# Exploring an antibody interface with a SWIM-type domain-containing protein

An aspartate on a helix, met by an arginine and a lysine from the starting antibody, is the landmark of this binding site. The target is a SWIM-type domain-containing protein, and the binder is an Fv made of heavy (VH) and light (VL) variable domains.

Target sequence: MDPSLPVIAEELLQEIQKSFRETSQISDELLLALRFVFGTSVVPALDLVDRQSVTRFVSPSGRTVYQVVGSSGKLYTCYASCHFCSCPAFAFSVLRKGDNLVCKHILAIYLSRATGACQEQSISNQHLTALLLPEEK

Starting design: VH: QVQLVQSGAEVKKPGASVKVSCKASGYIFEIFAINWMRQAPGQGLEWMGWIRALGDKTKYADKFQGRVTFTLDTSISTAYMELSRLRSDDTAVYYCAKPPGLTAKILAYWGQGTLVTVSS VL: DVVMTQSPLSLPVTLGQPASISCRSSQSLLDSKGSNLLHWYLQKPGQSPQLLIYKASNRASGVPDRFSGSGSGTDFTLKISRVEAEDVGVYYCMQPLEYPYTFGQGTKLEIK

The predicted pose of the binder on its target:
């Protein structure tokens, strides 16, 4: 089952971005709505945002990939444009069970973009390909 | 509605300890810092520090380092401030407060205050 | 520690007249994003402090538009365009830029 981002979830994220741009805050009402829509992913995603764990890589061809550093230091590759993350929670809780709209890493990407906490890095097409390959142990 | 409800007034002798509670409701408790302030009678406000469950972070003002301990019980959305080795100049109203948003360093919501009286 | 100095410390005002409170910090309150981390609180008699103005110039929710804040860096002003009876209390400026967070001494506003 492939989850899609419902219109209400997208509108909520847009409202959070607007609120943050105007006030540098996300209100308690919006955070409660966020938890209602995104569930148990919210608190862990906010922890990732707080630690500045999200980096956006952009190639000269305009292709974009996100890398999220987990609490253990493990790197997760995410494609926000196609709603994908390499983490086990994406495979299990999002794709298989359908319990969550997104994993904590995807939500952290959305929230980091909305709050301007996303780190930006330009890379070559060759380096982008290296990020897509399985990492060595 | 965001609410912070504090425990009742305390009377203590010098050398004792006091533990003030701050029960929170109306928001996601673990993601915001609970700040502690005090106000001696007729005096201004003094910041004591903060504690946050997210990231297990705590900050104490240097003046209180070693005498104050902040703790949380997230299962009941309650913060605690314990001040030890009480002196008469610790007589004050103690307040808890939280910011209105995740990234803001603003004390938007305050508890009603807890009077702690230290007298022999 | 960042020292926050308010003036005046006592401010008797006639109803309907303007009031102005100054707050000066011992160092700049601009953060790395260019925001002034200076907040104003009102403590009405017998109540907890309540937020009036955040980041120098932004009114908190529910605060009447007769309250305004201005200033940058080290010099800040809170203005009340027309003082009402409910405005009585002690006004504090506060900085959370540097630890420890510090408050001004307070300005007691009274109706003449």
């Amino acid at each position: 089952m492939d989850p899609s981002l419902p219109v209400i979830a997208e509108e909520l994220l847009q409202e959070i971005q607007k609120s943050f741009r105007e006030t540098s805050q996300i209100s308690d009402e919006l955070l409660l709505a966020l938890r209602f829509v995104f569930g148990t992913s919210v608190v862990p995603a906010l922890d990732l945002v707080d630690r500045q764990s999200v980096t956006r890589f952009v190639s000269p061809s305009g292709r974009t990939v996100y890398q999220v550093v987990g609490s253990s230091g493990k790197l997760y590759t995410c494609y926000a444009s196609c709603h994908f993350c390499s983490c086990p929670a994406f495979a299990f809780s999002v794709l298989r069970k359908g319990d969550n709209l997104v994993c904590k890493h995807i939500l952290a990407i959305y929230l980091s973009r909305a709050t301007g906490a996303c780190q930006e890095q330009s890379i070559s097409n060759q380096h982008l390909t290296a990020l897509l390959l399985p990492e060595e142990k | 509605q965001v609410q912070l409800v504090q425990s009742g007034a305390e009377v203590k002798k010098p050398g004792a300890s006091v533990k003030v509670s701050c029960k929170a409701s109306g928001y996601i408790f673990e993601i915001f810092a609970i700040n502690w302030m005090r106000q001696a009678p007729g005096q201004g406000l003094e910041w004591m520090g903060w504690i946050r469950a997210l990231g297990d972070k705590t900050k104490y003002a240097d003046k209180f380092q070693g005498r104050v301990t902040f703790t949380l019980d997230t299962s009941i959305s309650t913060a605690y401030m314990e001040l030890s080795r009480l002196r008469s100049d610790d007589t004050a109203v103690y307040y808890c407060a939280k910011p209105p948003g995740l990234t803001a360093k603003i004390l938007a919501y305050w508890g009603q205050g807890t009077l702690v009286t230290v007298s022999s | 520690d960042v020292v926050m100095t308010q003036s005046p410390l006592s401010l008797p005002v006639t109803l309907g007249q303007p009031a102005s409170i100054s707050c000066r910090s011992s160092q700049s309150l601009l953060d790395s994003k260019g925001s002034n981390l200076l907040h104003w609180y009102l403590q009405k008699p017998g109540q907890s402090p309540q937020l009036l103005i955040y980041k120098a110039s932004n009114r908190a929710s529910g605060v009447p538009d007769r309250f305004s804040g201005s200033g940058s860096g080290t010099d800040f002003t809170l203005k009340i365009s027309r003082v009402e009876a409910e405005d009585v209390g002690v006004y504090y400026c506060m900085q959370p830029l540097e630890y420890p967070y510090t408050f001004g001494q307070g300005t007691k506003l009274e109706i003449k």

All structures and binding effects here are computed rather than measured, so they may be mistaken. Numbering runs sequentially along each chain and follows no antibody scheme. Each variant is compared with the parent, meaning the best design so far.

## VH A104R

Please excuse the basic question, but what does VH A104R do to affinity for the target?

Prediction: It reduces affinity.

VH A104, in CDR-H3, only grazes target Q25. With arginine, the complex cannot be modelled reliably, so the new contacts are unknown. A long, charged side chain may be hard to accommodate here. Alanine stays.

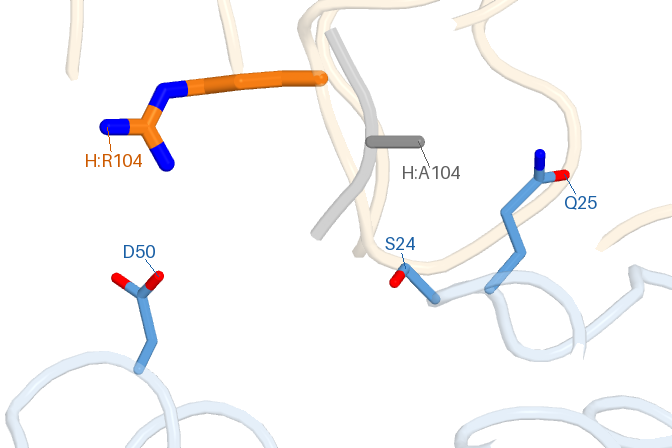
VH A104R laid onto the parent's pose, with the old side chain gray, the new one orange and target S24, Q25 and D50 blue. Dashes in these pictures mark polar contacts in a single prediction; the text counts only contacts that most of the models share.

## VH G55R

Would the VH G55R variant bind the target better or worse than the parent?

Prediction: Neither; about the same.

This CDR-H2 glycine lies just within reach of target D47. Arginine rests against target D47 and R51 and forms a salt bridge with D50. However, it brings positive charge close to target R51, and VH I31 loses its packing with target L31 and L46. Gains and costs plausibly cancel, and the mutation is not kept.

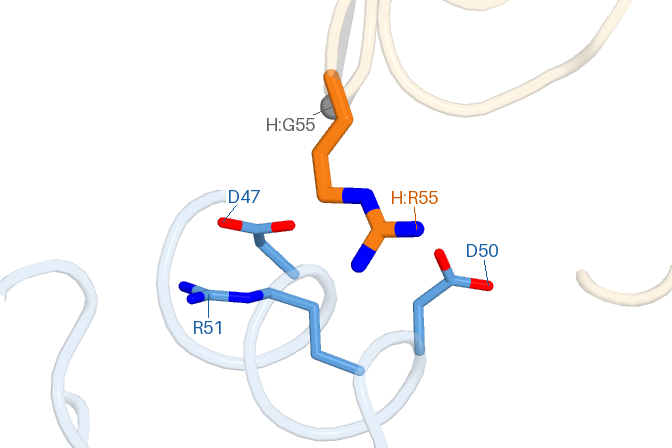
VH G55R beside target D47, D50 and R51.

## VH L54S

Would you expect VH L54S to help this binder engage the target?

Prediction: No, it should greatly hinder engagement.

VH L54, in CDR-H2, lies against target D47. The serine variant has no dependable modelled arrangement. A polar residue might seem a natural neighbour for aspartate, but serine probably gives up too much of leucine's packing surface. Leucine remains.

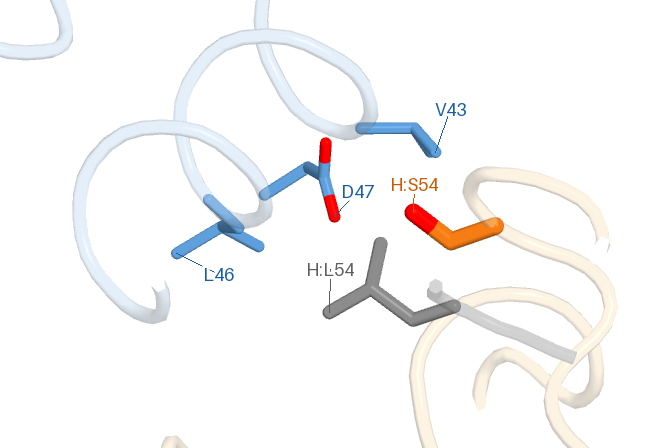
VH L54S with target V43, L46 and D47.

## VH G26L

Could VH G26L give the binder a tighter hold on the target?

Prediction: No, a much looser hold.

VH G26, in CDR-H1, brushes target D28 and L32. With leucine, the binder's placement is uncertain. Glycine allows backbone shapes that other residues resist, so leucine may distort the loop or simply crowd it. The parent stands.

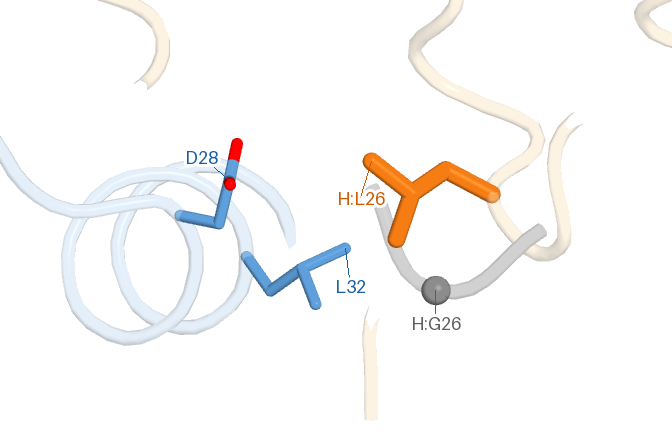
VH G26L laid onto the parent's pose, near target D28 and L32.

## VL Y54W

What does VL Y54W do to affinity for the target?

Prediction: It leaves affinity about where it was.

This framework tyrosine skims target T23. Tryptophan reaches target Q25 as well, but touches both only lightly. The position seems too peripheral for a larger ring to matter, and tyrosine is retained.

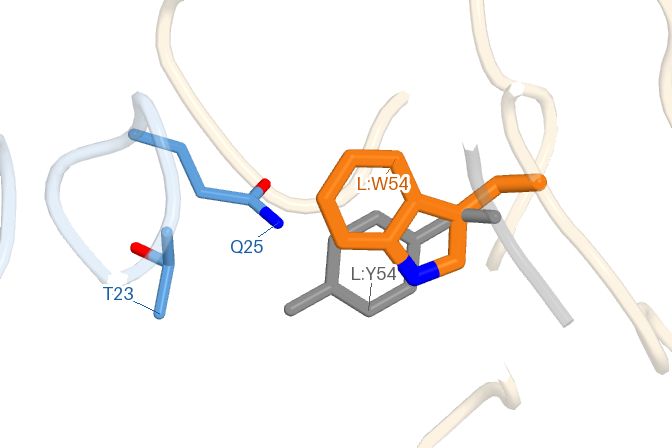
VL Y54W beside target T23 and Q25.

## VH K57E

Would the VH K57E variant bind better or worse than the parent?

Prediction: Worse than the parent.

VH K57, in CDR-H2, forms a salt bridge with target D50. The glutamate variant yields no trustworthy structure, but reversing the charge presumably turns attraction into repulsion. Lysine stays.

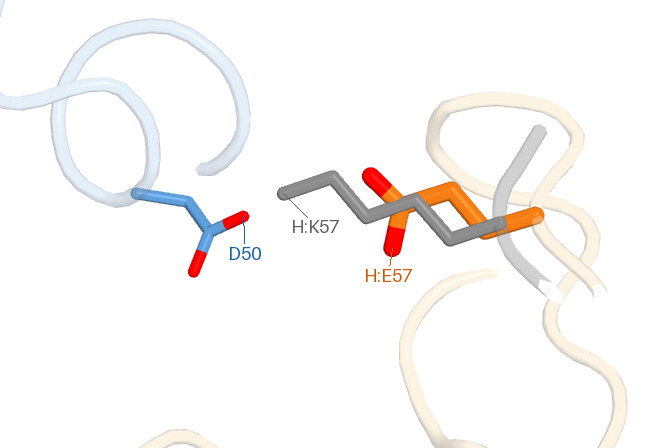
VH K57E with target D50.

## VH L54H

Would you expect VH L54H to help the binder engage the target?

Prediction: No, it should hinder engagement severely.

Leucine packs against target D47, whereas histidine's contacts cannot be assigned with confidence. Since both small serine and bulky histidine fare badly, size alone is an unlikely explanation. The position appears to prefer an aliphatic side chain, and leucine is kept.

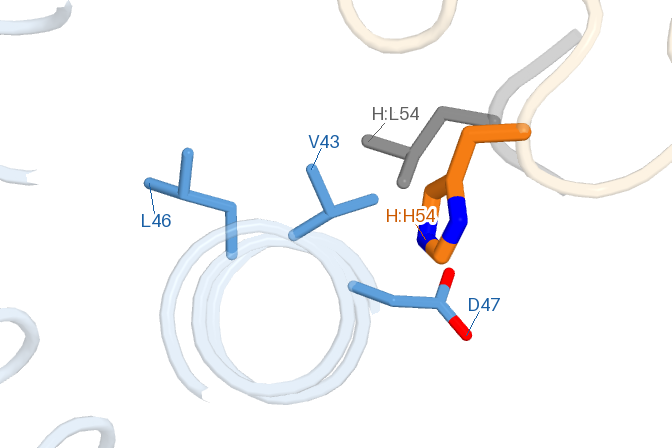
VH L54H laid onto the parent's pose, with target V43, L46 and D47.

## VH I31V

Could VH I31V give the binder a tighter hold?

Prediction: Yes, a tighter hold.

In CDR-H1, isoleucine covers the hydrophobic target residues L31, V43 and L46. Valine, one carbon smaller, keeps only the packing with target L46, but VH L54 now reaches that residue too. Trimming this side chain may let the neighbouring loop settle closer. This variant becomes the parent.

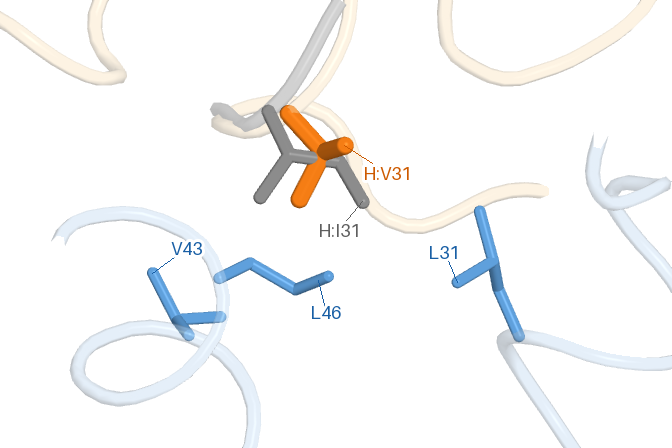
VH I31V with target L31, V43 and L46.

## VH I28H

What does VH I28H do to affinity?

Prediction: It reduces affinity sharply.

VH I28, also in CDR-H1, leans on target L31 and R35. No reliable complex emerges with histidine. Its flat, polar ring probably fits poorly where isoleucine can meet a leucine and the carbon stem of an arginine. Isoleucine remains.

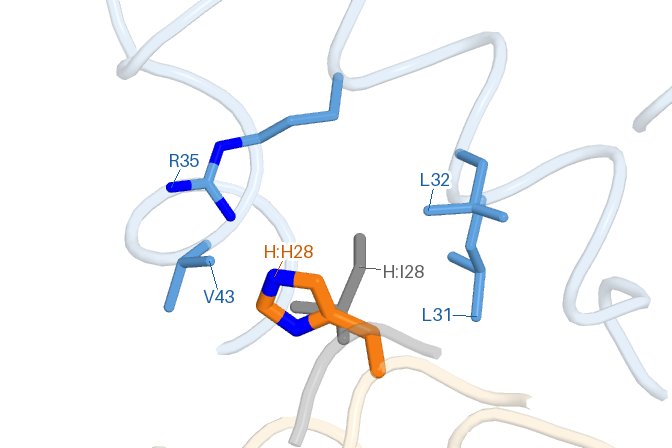
VH I28H with target L31, L32, R35 and V43.

## VH F32V

Would the VH F32V variant bind the target better or worse than the parent?

Prediction: Far better than the parent.

This CDR-H1 phenylalanine presses against target D28 and L31, which valine hardly reaches. The gains appear elsewhere: VH V31 packs against target L31, VH P100 makes a backbone-to-backbone hydrogen bond with target D28, and VL K33 hydrogen-bonds to target S24. The ring may have been propping the surfaces apart. VH F32V is carried forward alongside I31V.

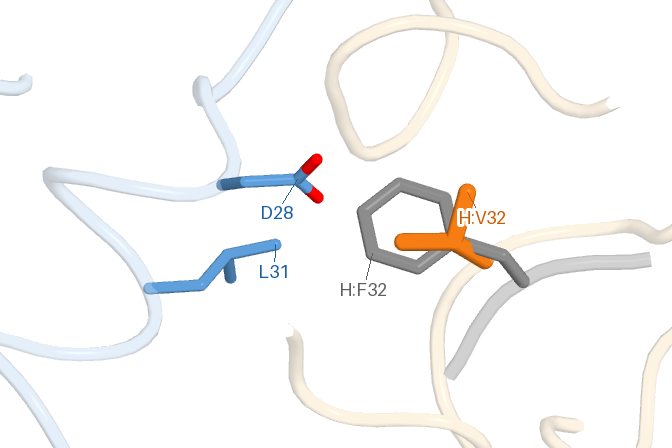
VH F32V beside target D28 and L31.

## VH L54I

Would you expect VH L54I to help this binder engage the target?

Prediction: No, engagement seems unaffected.

In the current parent, VH L54 lies against target L46, D47 and D50. Isoleucine keeps the packing with target L46 and D47, while VH E30 replaces VH V31 against target V43. Unlike serine and histidine, isoleucine preserves the aliphatic bulk that seems to matter here. With no clear gain, leucine stays.

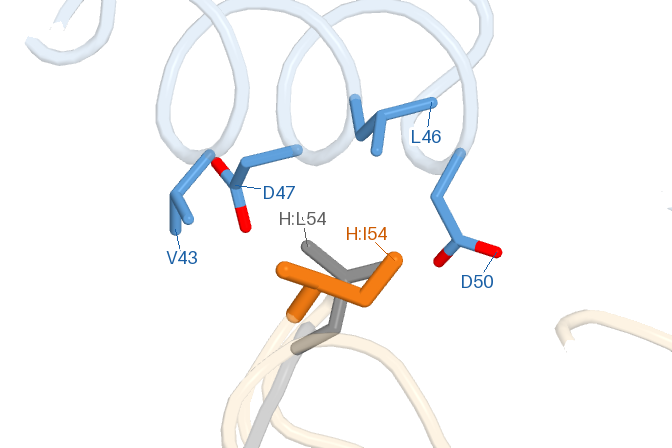
VH L54I with target V43, L46, D47 and D50.

## VH T103Y

Could VH T103Y tighten the binder's hold on the target?

Prediction: Yes, the hold tightens.

In CDR-H3, threonine hydrogen-bonds to the backbone of target S24. Tyrosine instead packs against target F20 and D50 and hydrogen-bonds to D50. Meanwhile, VL K33 gains a hydrogen bond to the backbone of target R21, and VH V31 loses its packing with target V43. A ring tipped with a hydroxyl seems well suited to a spot with both aromatic and acidic neighbours. The mutation joins the parent.

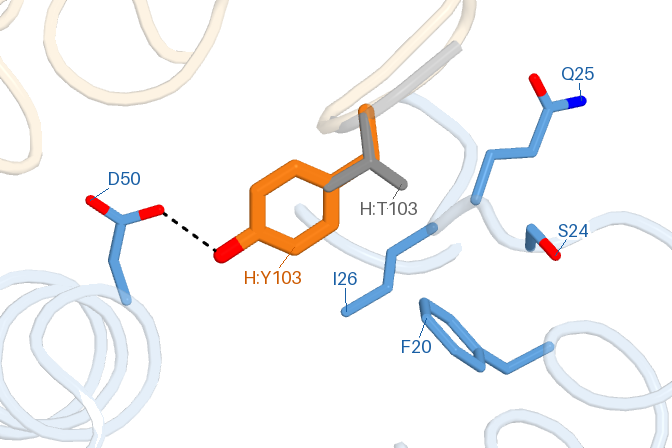
VH T103Y with target F20, S24, Q25, I26 and D50.

## VH G55Q

What does VH G55Q do to affinity for the target?

Prediction: It leaves affinity essentially alone.

The backbone of VH G55 now hydrogen-bonds to target D47. Glutamine preserves that bond, adds a side-chain hydrogen bond to the same residue, and rests against target D47, D50 and R51. These contacts may only repay the cost of immobilizing a flexible side chain and stripping away its water. Glycine is retained.

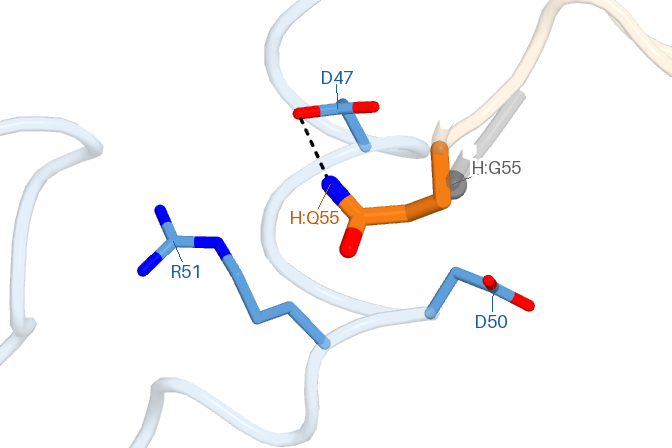
VH G55Q beside target D47, D50 and R51.

## VH A104G

Would the VH A104G variant bind better or worse than the parent?

Prediction: Neither; much the same.

Alanine now sits against target Q25, and glycine leaves only a faint touch. The methyl group apparently contributes little. Together with the arginine variant, this suggests that the position tolerates shrinking better than a large, charged replacement. Alanine stays.

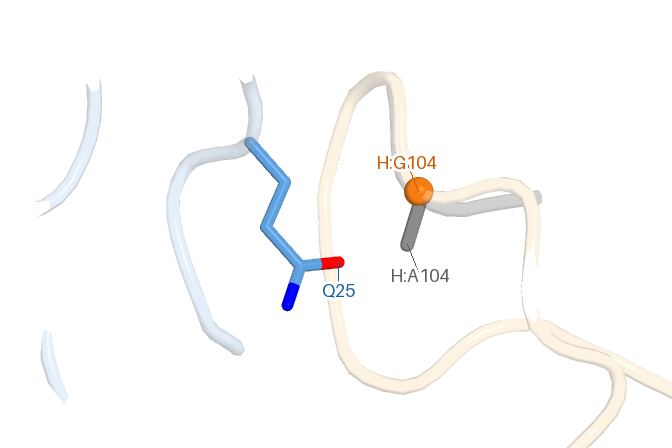
VH A104G beside target Q25.

## The design with VH I31V, F32V and T103Y

The best design of the series combines these three mutations and is predicted to bind far better than the start.

Final design: VH: QVQLVQSGAEVKKPGASVKVSCKASGYIFEVVAINWMRQAPGQGLEWMGWIRALGDKTKYADKFQGRVTFTLDTSISTAYMELSRLRSDDTAVYYCAKPPGLYAKILAYWGQGTLVTVSS VL: DVVMTQSPLSLPVTLGQPASISCRSSQSLLDSKGSNLLHWYLQKPGQSPQLLIYKASNRASGVPDRFSGSGSGTDFTLKISRVEAEDVGVYYCMQPLEYPYTFGQGTKLEIK

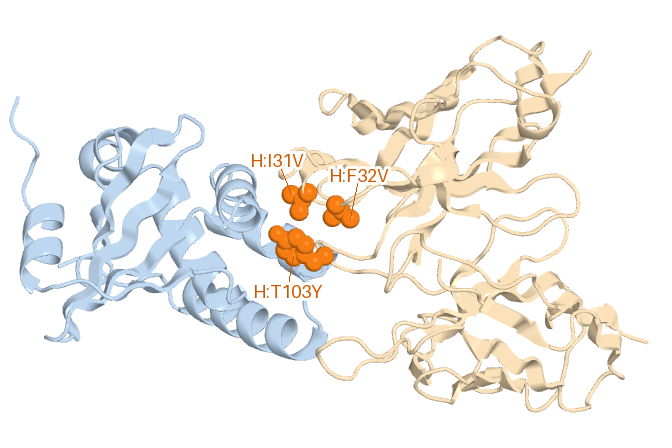
The whole final complex, with the target pale blue, the binder pale orange and the side chains that differ from the start as orange spheres.

## What this target wants from a binder

Around target D50, the predictions favor positive charge from VH R52 and K57, plus a tyrosine at VH 103 that also reaches target F20. They favor aliphatic side chains at VH 28, against target L31, L32 and R35, and at VH 54, against target L46 and D47. At VH 31 and 32, compact valines are preferred to the larger starting residues.

The modelled interface also draws on VH Y27, K98 and P100 at target D28, backbone pairing between VH L102 and target I26, and hydrogen bonds from VL K33 to target F20, R21 and S24.

The predictions argue against glutamate at VH 57, serine or histidine at VH 54, histidine at VH 28, and bulky replacements such as leucine at VH 26 or arginine at VH 104. Added contacts at VH 55 bring no expected benefit. Overall, they favor side chains that let the loops fit the target together, even when an individual residue touches less.